Engineer: The target is a BON domain-containing protein from Micromonospora: MVLPWPFPDDDARPSEPSPTPPGNDDRRIAAEVTQRLNGNRLTRRQRIVVEVQNRVVILGGTVESPDVRLTAGELAWGVHGVADVCNTLRLTNRQRPRR

The starting binder is a nanobody, numbered sequentially: QVQLVESGGGLVQPGGSLRLSCAASGSISSFRLVGWYRQAPGEQRESVASMLGSGIKLYADSVKGRFTISRDNAKNTVALQMNSLKPEDTAVYYCHARRRVGGRNEEYWGQGTQVTVSS

Modelled complex:
Amino acid sequence: MVLPWPFPDDDARPSEPSPTPPGNDDRRIAAEVTQRLNGNRLTRRQRIVVEVQNRVVILGGTVESPDVRLTAGELAWGVHGVADVCNTLRLTNRQRPRR
Amino acid sequence: QVQLVESGGGLVQPGGSLRLSCAASGSISSFRLVGWYRQAPGEQRESVASMLGSGIKLYADSVKGRFTISRDNAKNTVALQMNSLKPEDTAVYYCHARRRVGGRNEEYWGQGTQVTVSS
């Protein structure tokens, strides 16, 4: 559901009788998170693995900087319907000195 | 508690431009993500553009290079500049904001503004 107004667009309107297996929202969320990560210049060049379970997004892999890690988490969290983000991204040993 | 109100929609010819604005009645700086979704008749709603509290922007592939999201914290507004509009951009556009308060996610939506791209 898009929240305060009912613009039940994607999945919102499979009405009441919709049997909602756990993977249904999860698949949409995973696709949208992946699209956001690929569309953002900070995150698209990173090897980020996206898994979603029970509307919790799990981010894995390594990234170049704390800013990329934070950005990836926020992009994932911003997807409609996400309950939480488990950001397990690791930094690549600071191989680039901050300048 | 926060209301979002869109404006700036209308009818425009292909190739034209429009600027949408979303005014918030509360502090928009408290939101970790603001952005725009759109829904065409008979279609599912889709994310168009978003901006993180840090200022990082993201766009759907279908609009990148043509749309630009921006934010004015002093005026409590979020804007979407839409250039090179195409008929497939015709939709109701909705302002969207999310924040996390006390471990809970809060989401707010505007009521929508119609954008029609037609010759």
């Amino acid at each position: 559901m898009v929240l305060p107004w009912p613009f039940p667009d994607d999945d919102a309107r499979p009405s009441e009788p919709s049997p909602t297996p756990p993977g249904n929202d999860d698949r949409r969320i995973a696709a949208e998170v992946t699209q956001r990560l690929n569309g953002n210049r900070l995150t698209r060049r990173q090897r980020i693995v996206v898994e979603v379970q029970n509307r919790v997004v799990i981010l894995g892999g390594t990234v170049e900087s704390p800013d990329v890690r934070l950005t990836a988490g926020e992009l994932a969290w911003g997807v409609h319907g996400v309950a939480d983000v488990c950001n397990t991204l690791r930094l690549t040993n600071r191989q680039r000195p901050r300048r | 508690q926060v209301q979002l109100v869109e404006s700036g929609g209308g009818l425009v010819q292909p190739g034209g431009s429009l600027r949408l604005s979303c005014a918030a009645s509360g502090s928009i700086s408290s939101f970790r993500l603001v952005g725009w979704y759109r829904q065409a008749p008979g279609e599912q709603r889709e994310s168009v553009a978003s901006m993180l509290g840090s200022g990082i922007k993201l766009y759907a592939d279908s609009v990148k290079g043509r749309f630009t999201i921006s934010r004015d914290n002093a005026k409590n507004t979020v804007a979407l500049q839409m250039n090179s509009l195409k008929p497939e951009d015709t939709a109701v556009y909705y302002c969207h904001a999310r924040r996390r308060v006390g471990g809970r996610n809060e989401e707010y939506w505007g009521q929508g503004t119609q954008v029609t791209v037609s010759s």

Analyst: Every structure, and every gain, loss or tie in binding, is a computational estimate, not a measurement.

Engineer: Take S50N/G53E/R99I. The binder's Ser50 and Arg99 graze target Arg36 and Trp77 respectively, and Gly53 has no lasting contact. Would this variant beat the starting design?

Analyst: Probably not; it is predicted to fall far short. No reliable binding pose emerges, and the sparse original contacts don't explain why.

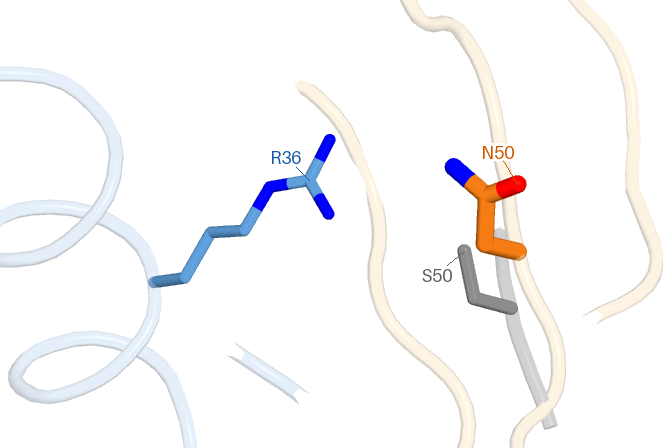
S50N beside target Arg36, with old side chains gray, new ones orange and target residues blue. The close-ups each come from a single predicted structure, whose polar contacts are dashed; the discussion ignores those that don't recur across predictions.

Engineer: In CDR3, Arg98 hydrogen-bonds to the backbone of target Trp77 and Val82 and lies against Trp77 and Gly78. Is R98V a better binder?

Analyst: No, a much poorer one in the model, without a convincing pose. Valine's short side chain cannot donate hydrogen bonds, so an anchor is probably lost.

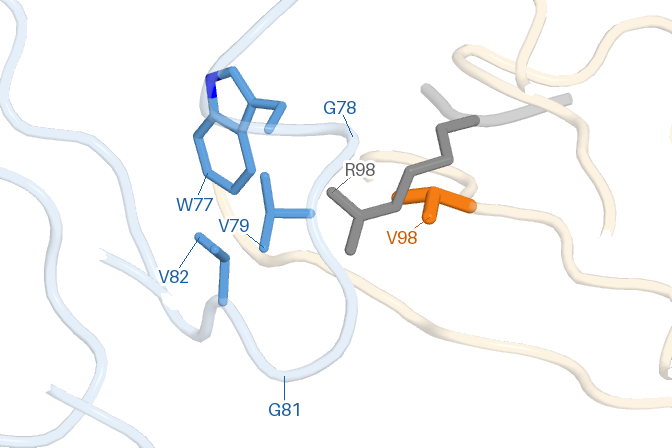
R98V with target Trp77, Gly78 and Val82.

Engineer: Which way does binding move with I56L/L58D/R98K? Besides Arg98, this changes CDR2, where Ile56 rests on target Thr71, and Leu58 on target Arg36 and Leu75.

Analyst: Sharply upward, by prediction, making this the parent, the design that further changes build on. The pose shifts. Leu56 only brushes target Asn40 and Thr71, Asp58 sits against target Arg36, and Lys98 bonds to the backbone of target Trp77, Val79 and Val82. An amine suits backbone carbonyls and an acid suits arginine, but no single change can take the credit.

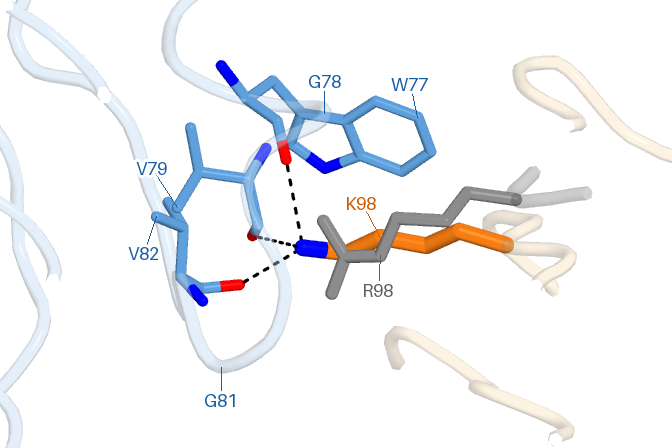
R98K with target Trp77, Val79 and Val82.

Engineer: Arg99 and Arg100 both skim target Trp77, and Arg100 also Ala83 and Asp84. Does R99Y/R100H outperform the parent?

Analyst: No, it is computed to underperform badly, with no dependable pose. Losing two positive charges near target Asp84 might matter, though such faint contacts say little.

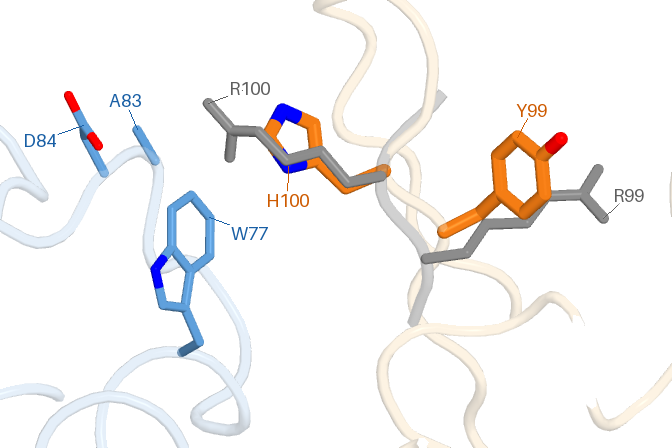
R99Y/R100H near target Trp77, Ala83 and Asp84.

Engineer: Asn105 presses on target Trp77 and hydrogen-bonds to it and to the Val82 and Ala83 backbone. Does N105A bind more tightly or more loosely?

Analyst: Neither; predicted binding is about equal, so Asn105 stays. Ala105 touches only target Ala83, and the salt bridge from binder Arg32 to target Glu74 disappears. Binder Arg100 settles against target Trp77, perhaps compensating.

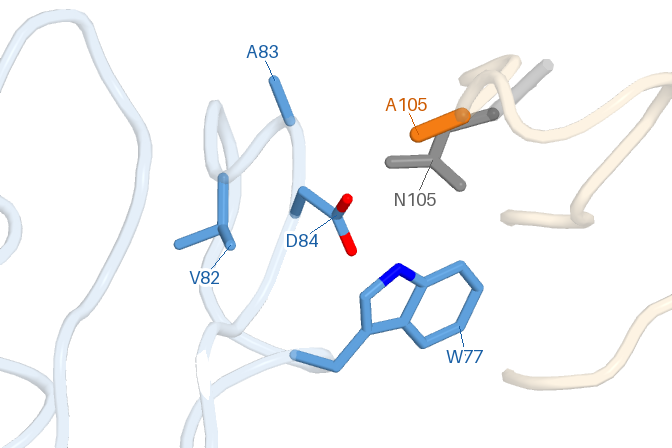
N105A with target Trp77, Val82 and Ala83.

Engineer: Would S50N/L52D/D58E be worth keeping? In CDR2, Ser50 and Asp58 adjoin target Arg36, and Leu52 leans on target Glu74.

Analyst: No, modelled binding drops steeply and the pose is uncertain. Asp52 could be repelled by target Glu74, although S50N also features in the earlier loss.

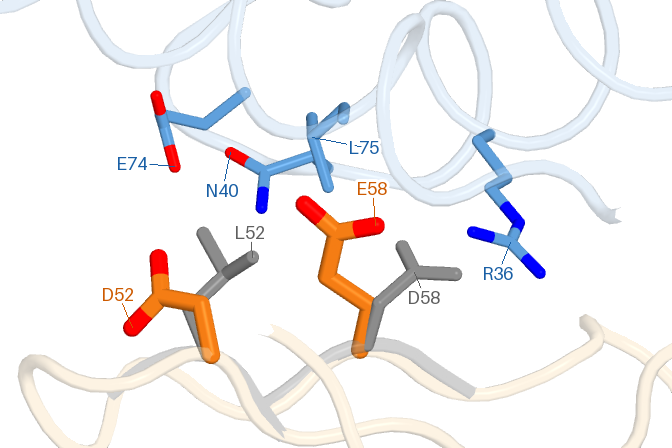
L52D/D58E overlaid on the parent's pose, near target Arg36 and Glu74.

Engineer: Glu107 lies against target His80 and hydrogen-bonds to the Gly81 backbone. Would E107D beat the parent?

Analyst: Probably not; it scores as a large predicted loss, with no trustworthy pose. The charge is unchanged, so aspartate may simply be too short.

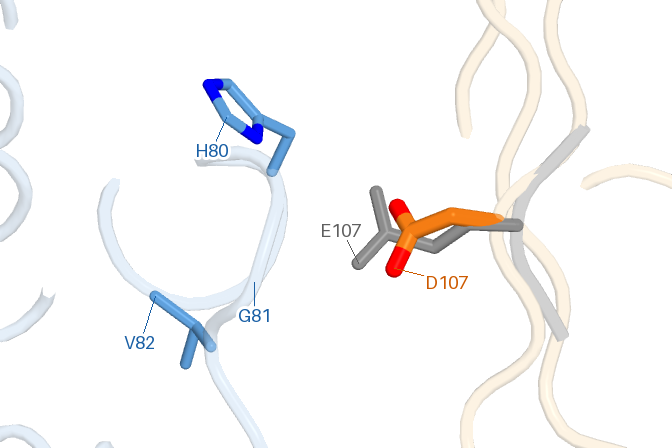
E107D overlaid on the parent's pose, near target His80 and Gly81.

Engineer: Is R32I/R100L a better binder? In CDR1, Arg32 forms the salt bridge to target Glu74 and touches Trp77, while Arg100 has only glancing contacts.

Analyst: No, it is expected to be much poorer, and finds no clear pose. Isoleucine cannot pair with glutamate, but Leu100 may share the blame.

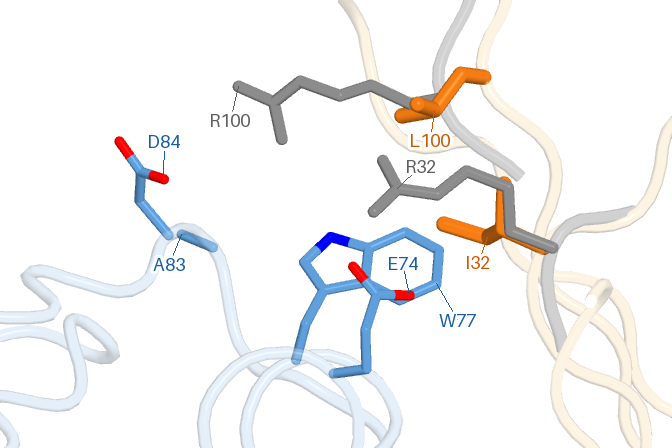
R32I/R100L overlaid on the parent's pose, near target Glu74, Trp77 and Asp84.

Engineer: Where does binding go with E107K, again replacing the glutamate beside target His80 and Gly81?

Analyst: Far downward in the prediction, without a settled pose. Lysine has length but the opposite charge. Together with the aspartate result, that suggests both reach and acidity matter.

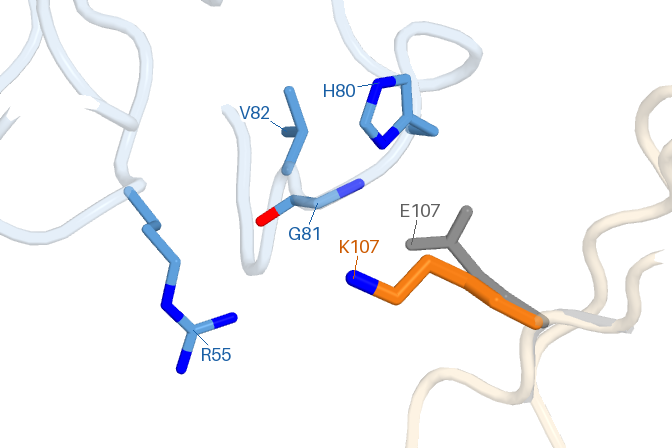
E107K overlaid on the parent's pose, near target Arg55, His80 and Gly81.

Engineer: Val34 in CDR1 has no consistent target contact, and Arg100 skims target Trp77, Ala83 and Asp84. Does V34M/R100S outperform the parent?

Analyst: Yes, it is predicted to, and becomes the parent. Met34 stays off the target and Ser100 just grazes Trp77. Elsewhere, binder Asp58 gains a salt bridge to target Arg36, and binder Leu52 and Leu56 reach target Trp77 and Leu75 respectively, while the bridge to target Glu74 is lost. The benefit looks indirect and could come from either change.

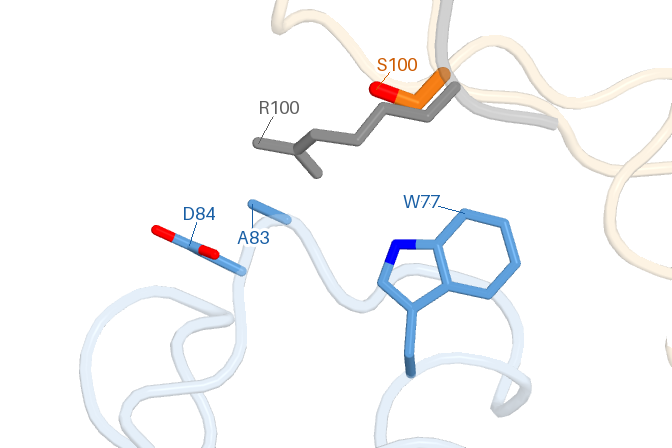
R100S near target Trp77, Ala83 and Asp84.

Engineer: Is L52K/D58Y/R99Y tighter or looser? Leu52 touches target Glu74 and Trp77, Asp58 meets target Arg36 and Leu75, and Arg99 brushes target Trp77.

Analyst: Much looser, as modelled, with no credible pose. Giving up the salt bridge and putting a charge at hydrophobic position 52 are both plausible causes.

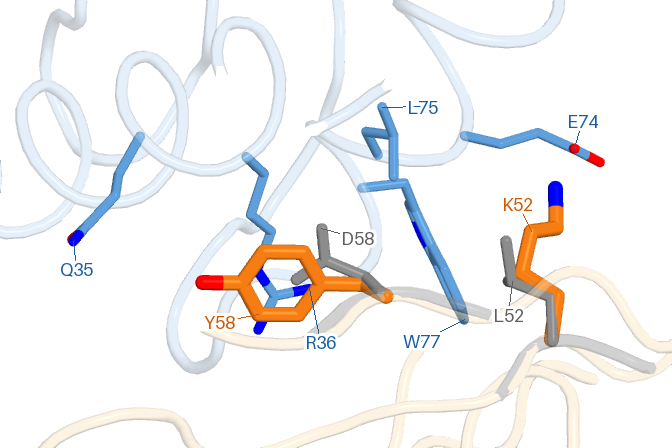
L52K/D58Y overlaid on the parent's pose, near target Arg36, Glu74 and Trp77.

Engineer: Arg32 rests on target Trp77, and His96 in CDR3 on target His80. Is R32Y/H96G worth adopting?

Analyst: No, computed binding declines severely and no firm pose remains. Glycine removes the ring contact and may loosen the loop's base, though Tyr32 could also contribute.

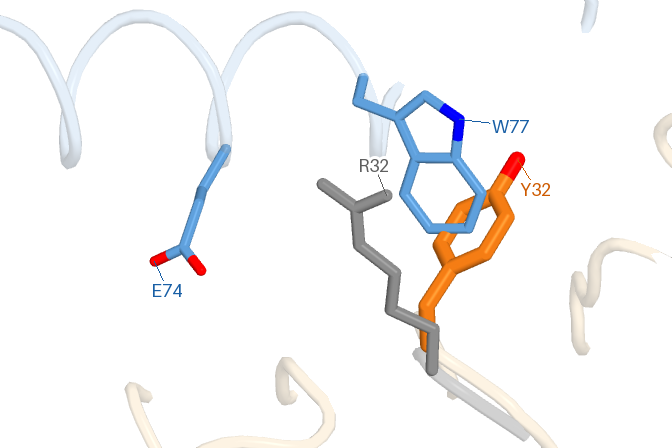
R32Y overlaid on the parent's pose, near target Glu74 and Trp77.

Engineer: Leu33 in CDR1 sits on target Gly78. Would L33I beat the parent?

Analyst: Probably not; it is predicted to fall short. Ile33 still meets target Gly78, but binder Leu56 loses target Thr71. The altered shape may nudge CDR2, though the contacts give no clear cause.

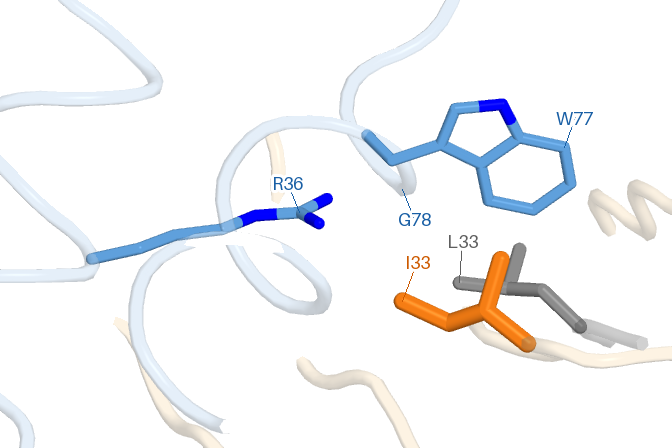
L33I with target Trp77 and Gly78.

Engineer: Is L33T, at that same contact with target Gly78, a better binder?

Analyst: No, the two are on par in the model, so Leu33 stays. Thr33 touches target Trp77 and Gly78. Binder Ser50 gains a hydrogen bond to target Arg36 while binder Asn105 loses one to Trp77, a trade that may cancel out. Threonine branches like isoleucine, so branching alone doesn't explain the previous result.

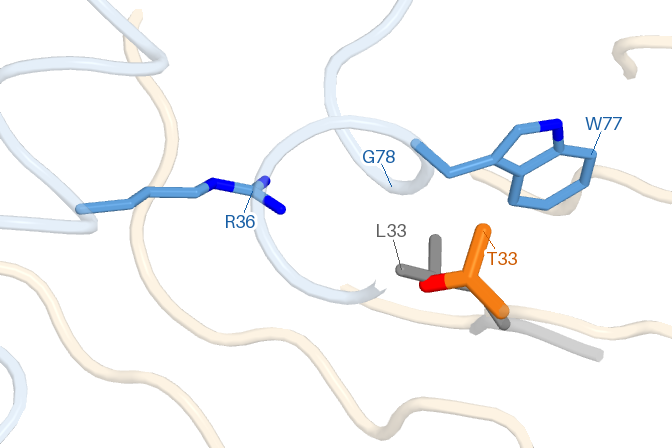
L33T with target Arg36, Trp77 and Gly78.

Engineer: His96 contacts target His80, and Ser100 grazes target Trp77. Which way does H96Q/S100Y move binding?

Analyst: Steeply downward, by prediction, leaving the pose unresolved. Both variants replacing His96 fare badly, hinting that its ring matters, but a bulky Tyr100 could also be responsible.

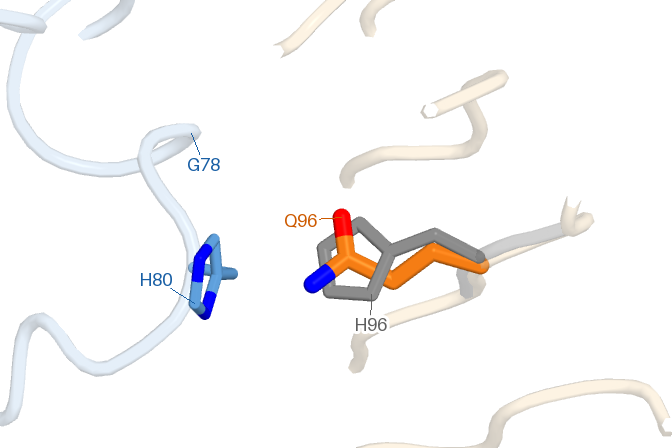
H96Q overlaid on the parent's pose, near target Gly78 and His80.

Engineer: Does L33W/S50Y/S54Y outperform the parent? Leu33 covers target Gly78, while Ser50 and Ser54 lightly touch target Arg36 and Glu74 respectively.

Analyst: No, it is expected to do far worse. Trp33 spreads over target Arg36, Leu75, Trp77 and Gly78, Tyr50 also meets Arg36 and Leu75, and Tyr54 has no stable contact. But binder Leu52, Leu56 and Asp58 each lose packing, so the big rings probably crowd out useful neighbours.

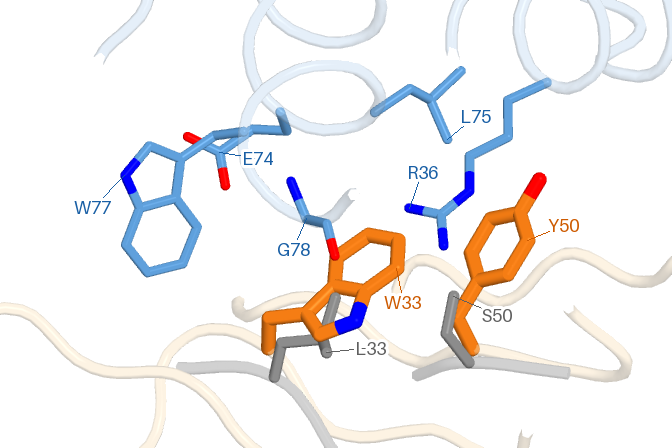
L33W/S50Y with target Arg36, Leu75, Trp77 and Gly78.

Engineer: Leu52 lies against target Glu74 and Trp77. Does L52F tighten or loosen binding?

Analyst: It tightens predicted binding, giving a new parent. Phe52 covers target Glu74, Leu75 and Gly78. Binder Arg32 regains its bridge to Glu74, and binder Ser50 hydrogen-bonds to target Arg36. A flat ring probably fits well where glycine leaves the helix surface open.

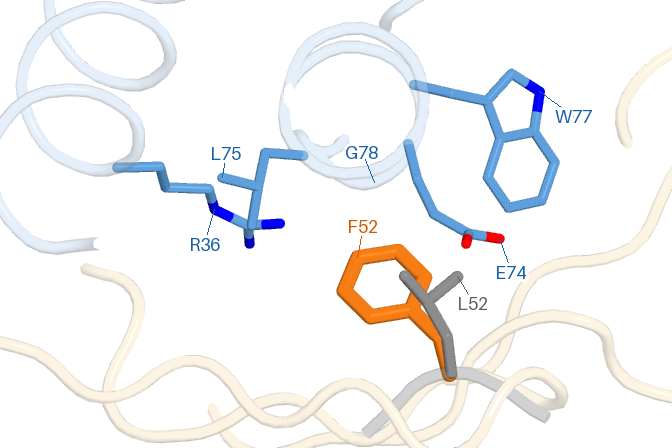
L52F with target Glu74, Leu75 and Gly78.

Engineer: Lys98 bonds to the backbone of target Trp77, Val79 and Val82, and Arg99 skims Trp77. Is K98R/R99E worth keeping?

Analyst: No, modelled binding declines. Arg98 keeps those bonds, but Glu99 drifts off the target, and binder Arg32 and Asn105 lose their bonds to target Glu74 and Trp77. The charge reversal may be responsible, though neither change is isolated.

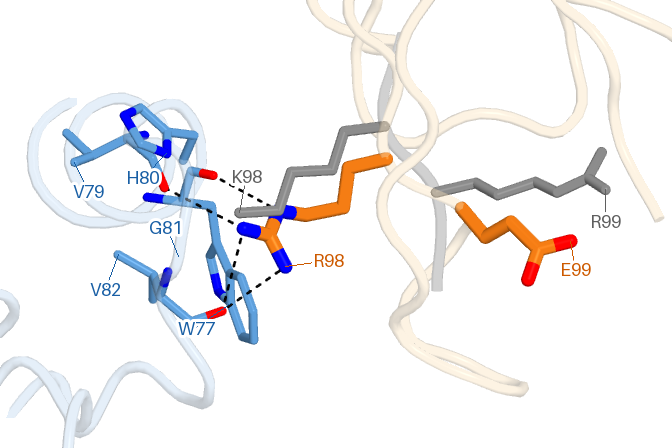
K98R/R99E with target Trp77, Val79 and Val82.

Engineer: Which design is best overall?

Analyst: The one carrying V34M/L52F/I56L/L58D/R98K/R100S, predicted to bind far better than the start, with a confidently modelled interface: QVQLVESGGGLVQPGGSLRLSCAASGSISSFRLMGWYRQAPGEQRESVASMFGSGLKDYADSVKGRFTISRDNAKNTVALQMNSLKPEDTAVYYCHAKRSVGGRNEEYWGQGTQVTVSS

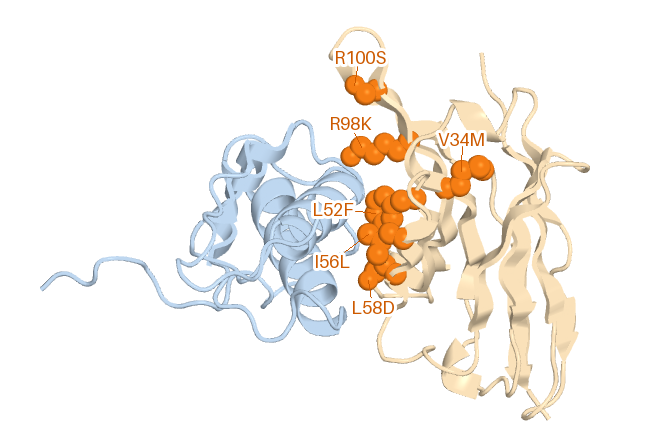
The final complex, target pale blue and binder pale orange, with changed side chains as orange spheres.

Engineer: What does this target want from a binder?

Analyst: The predictions favor a long, positive hydrogen-bond donor at binder position 98, facing the backbone of target Trp77, Val79 and Val82, and glutamate at 107 beside target His80 and Gly81. They favor phenylalanine at 52 on the helix bearing target Leu75 and Gly78, with leucine or threonine at 33.

With less direct evidence, they support binder Asp58 opposite target Arg36, binder Arg32 opposite target Glu74, and binder His96 against target His80. Binder Asn105 appears replaceable despite its hydrogen bonds.

They argue against valine at 98, a shorter or positive residue at 107 and, judging from combined changes, a charge at 52 or large rings at 33 and 50 together.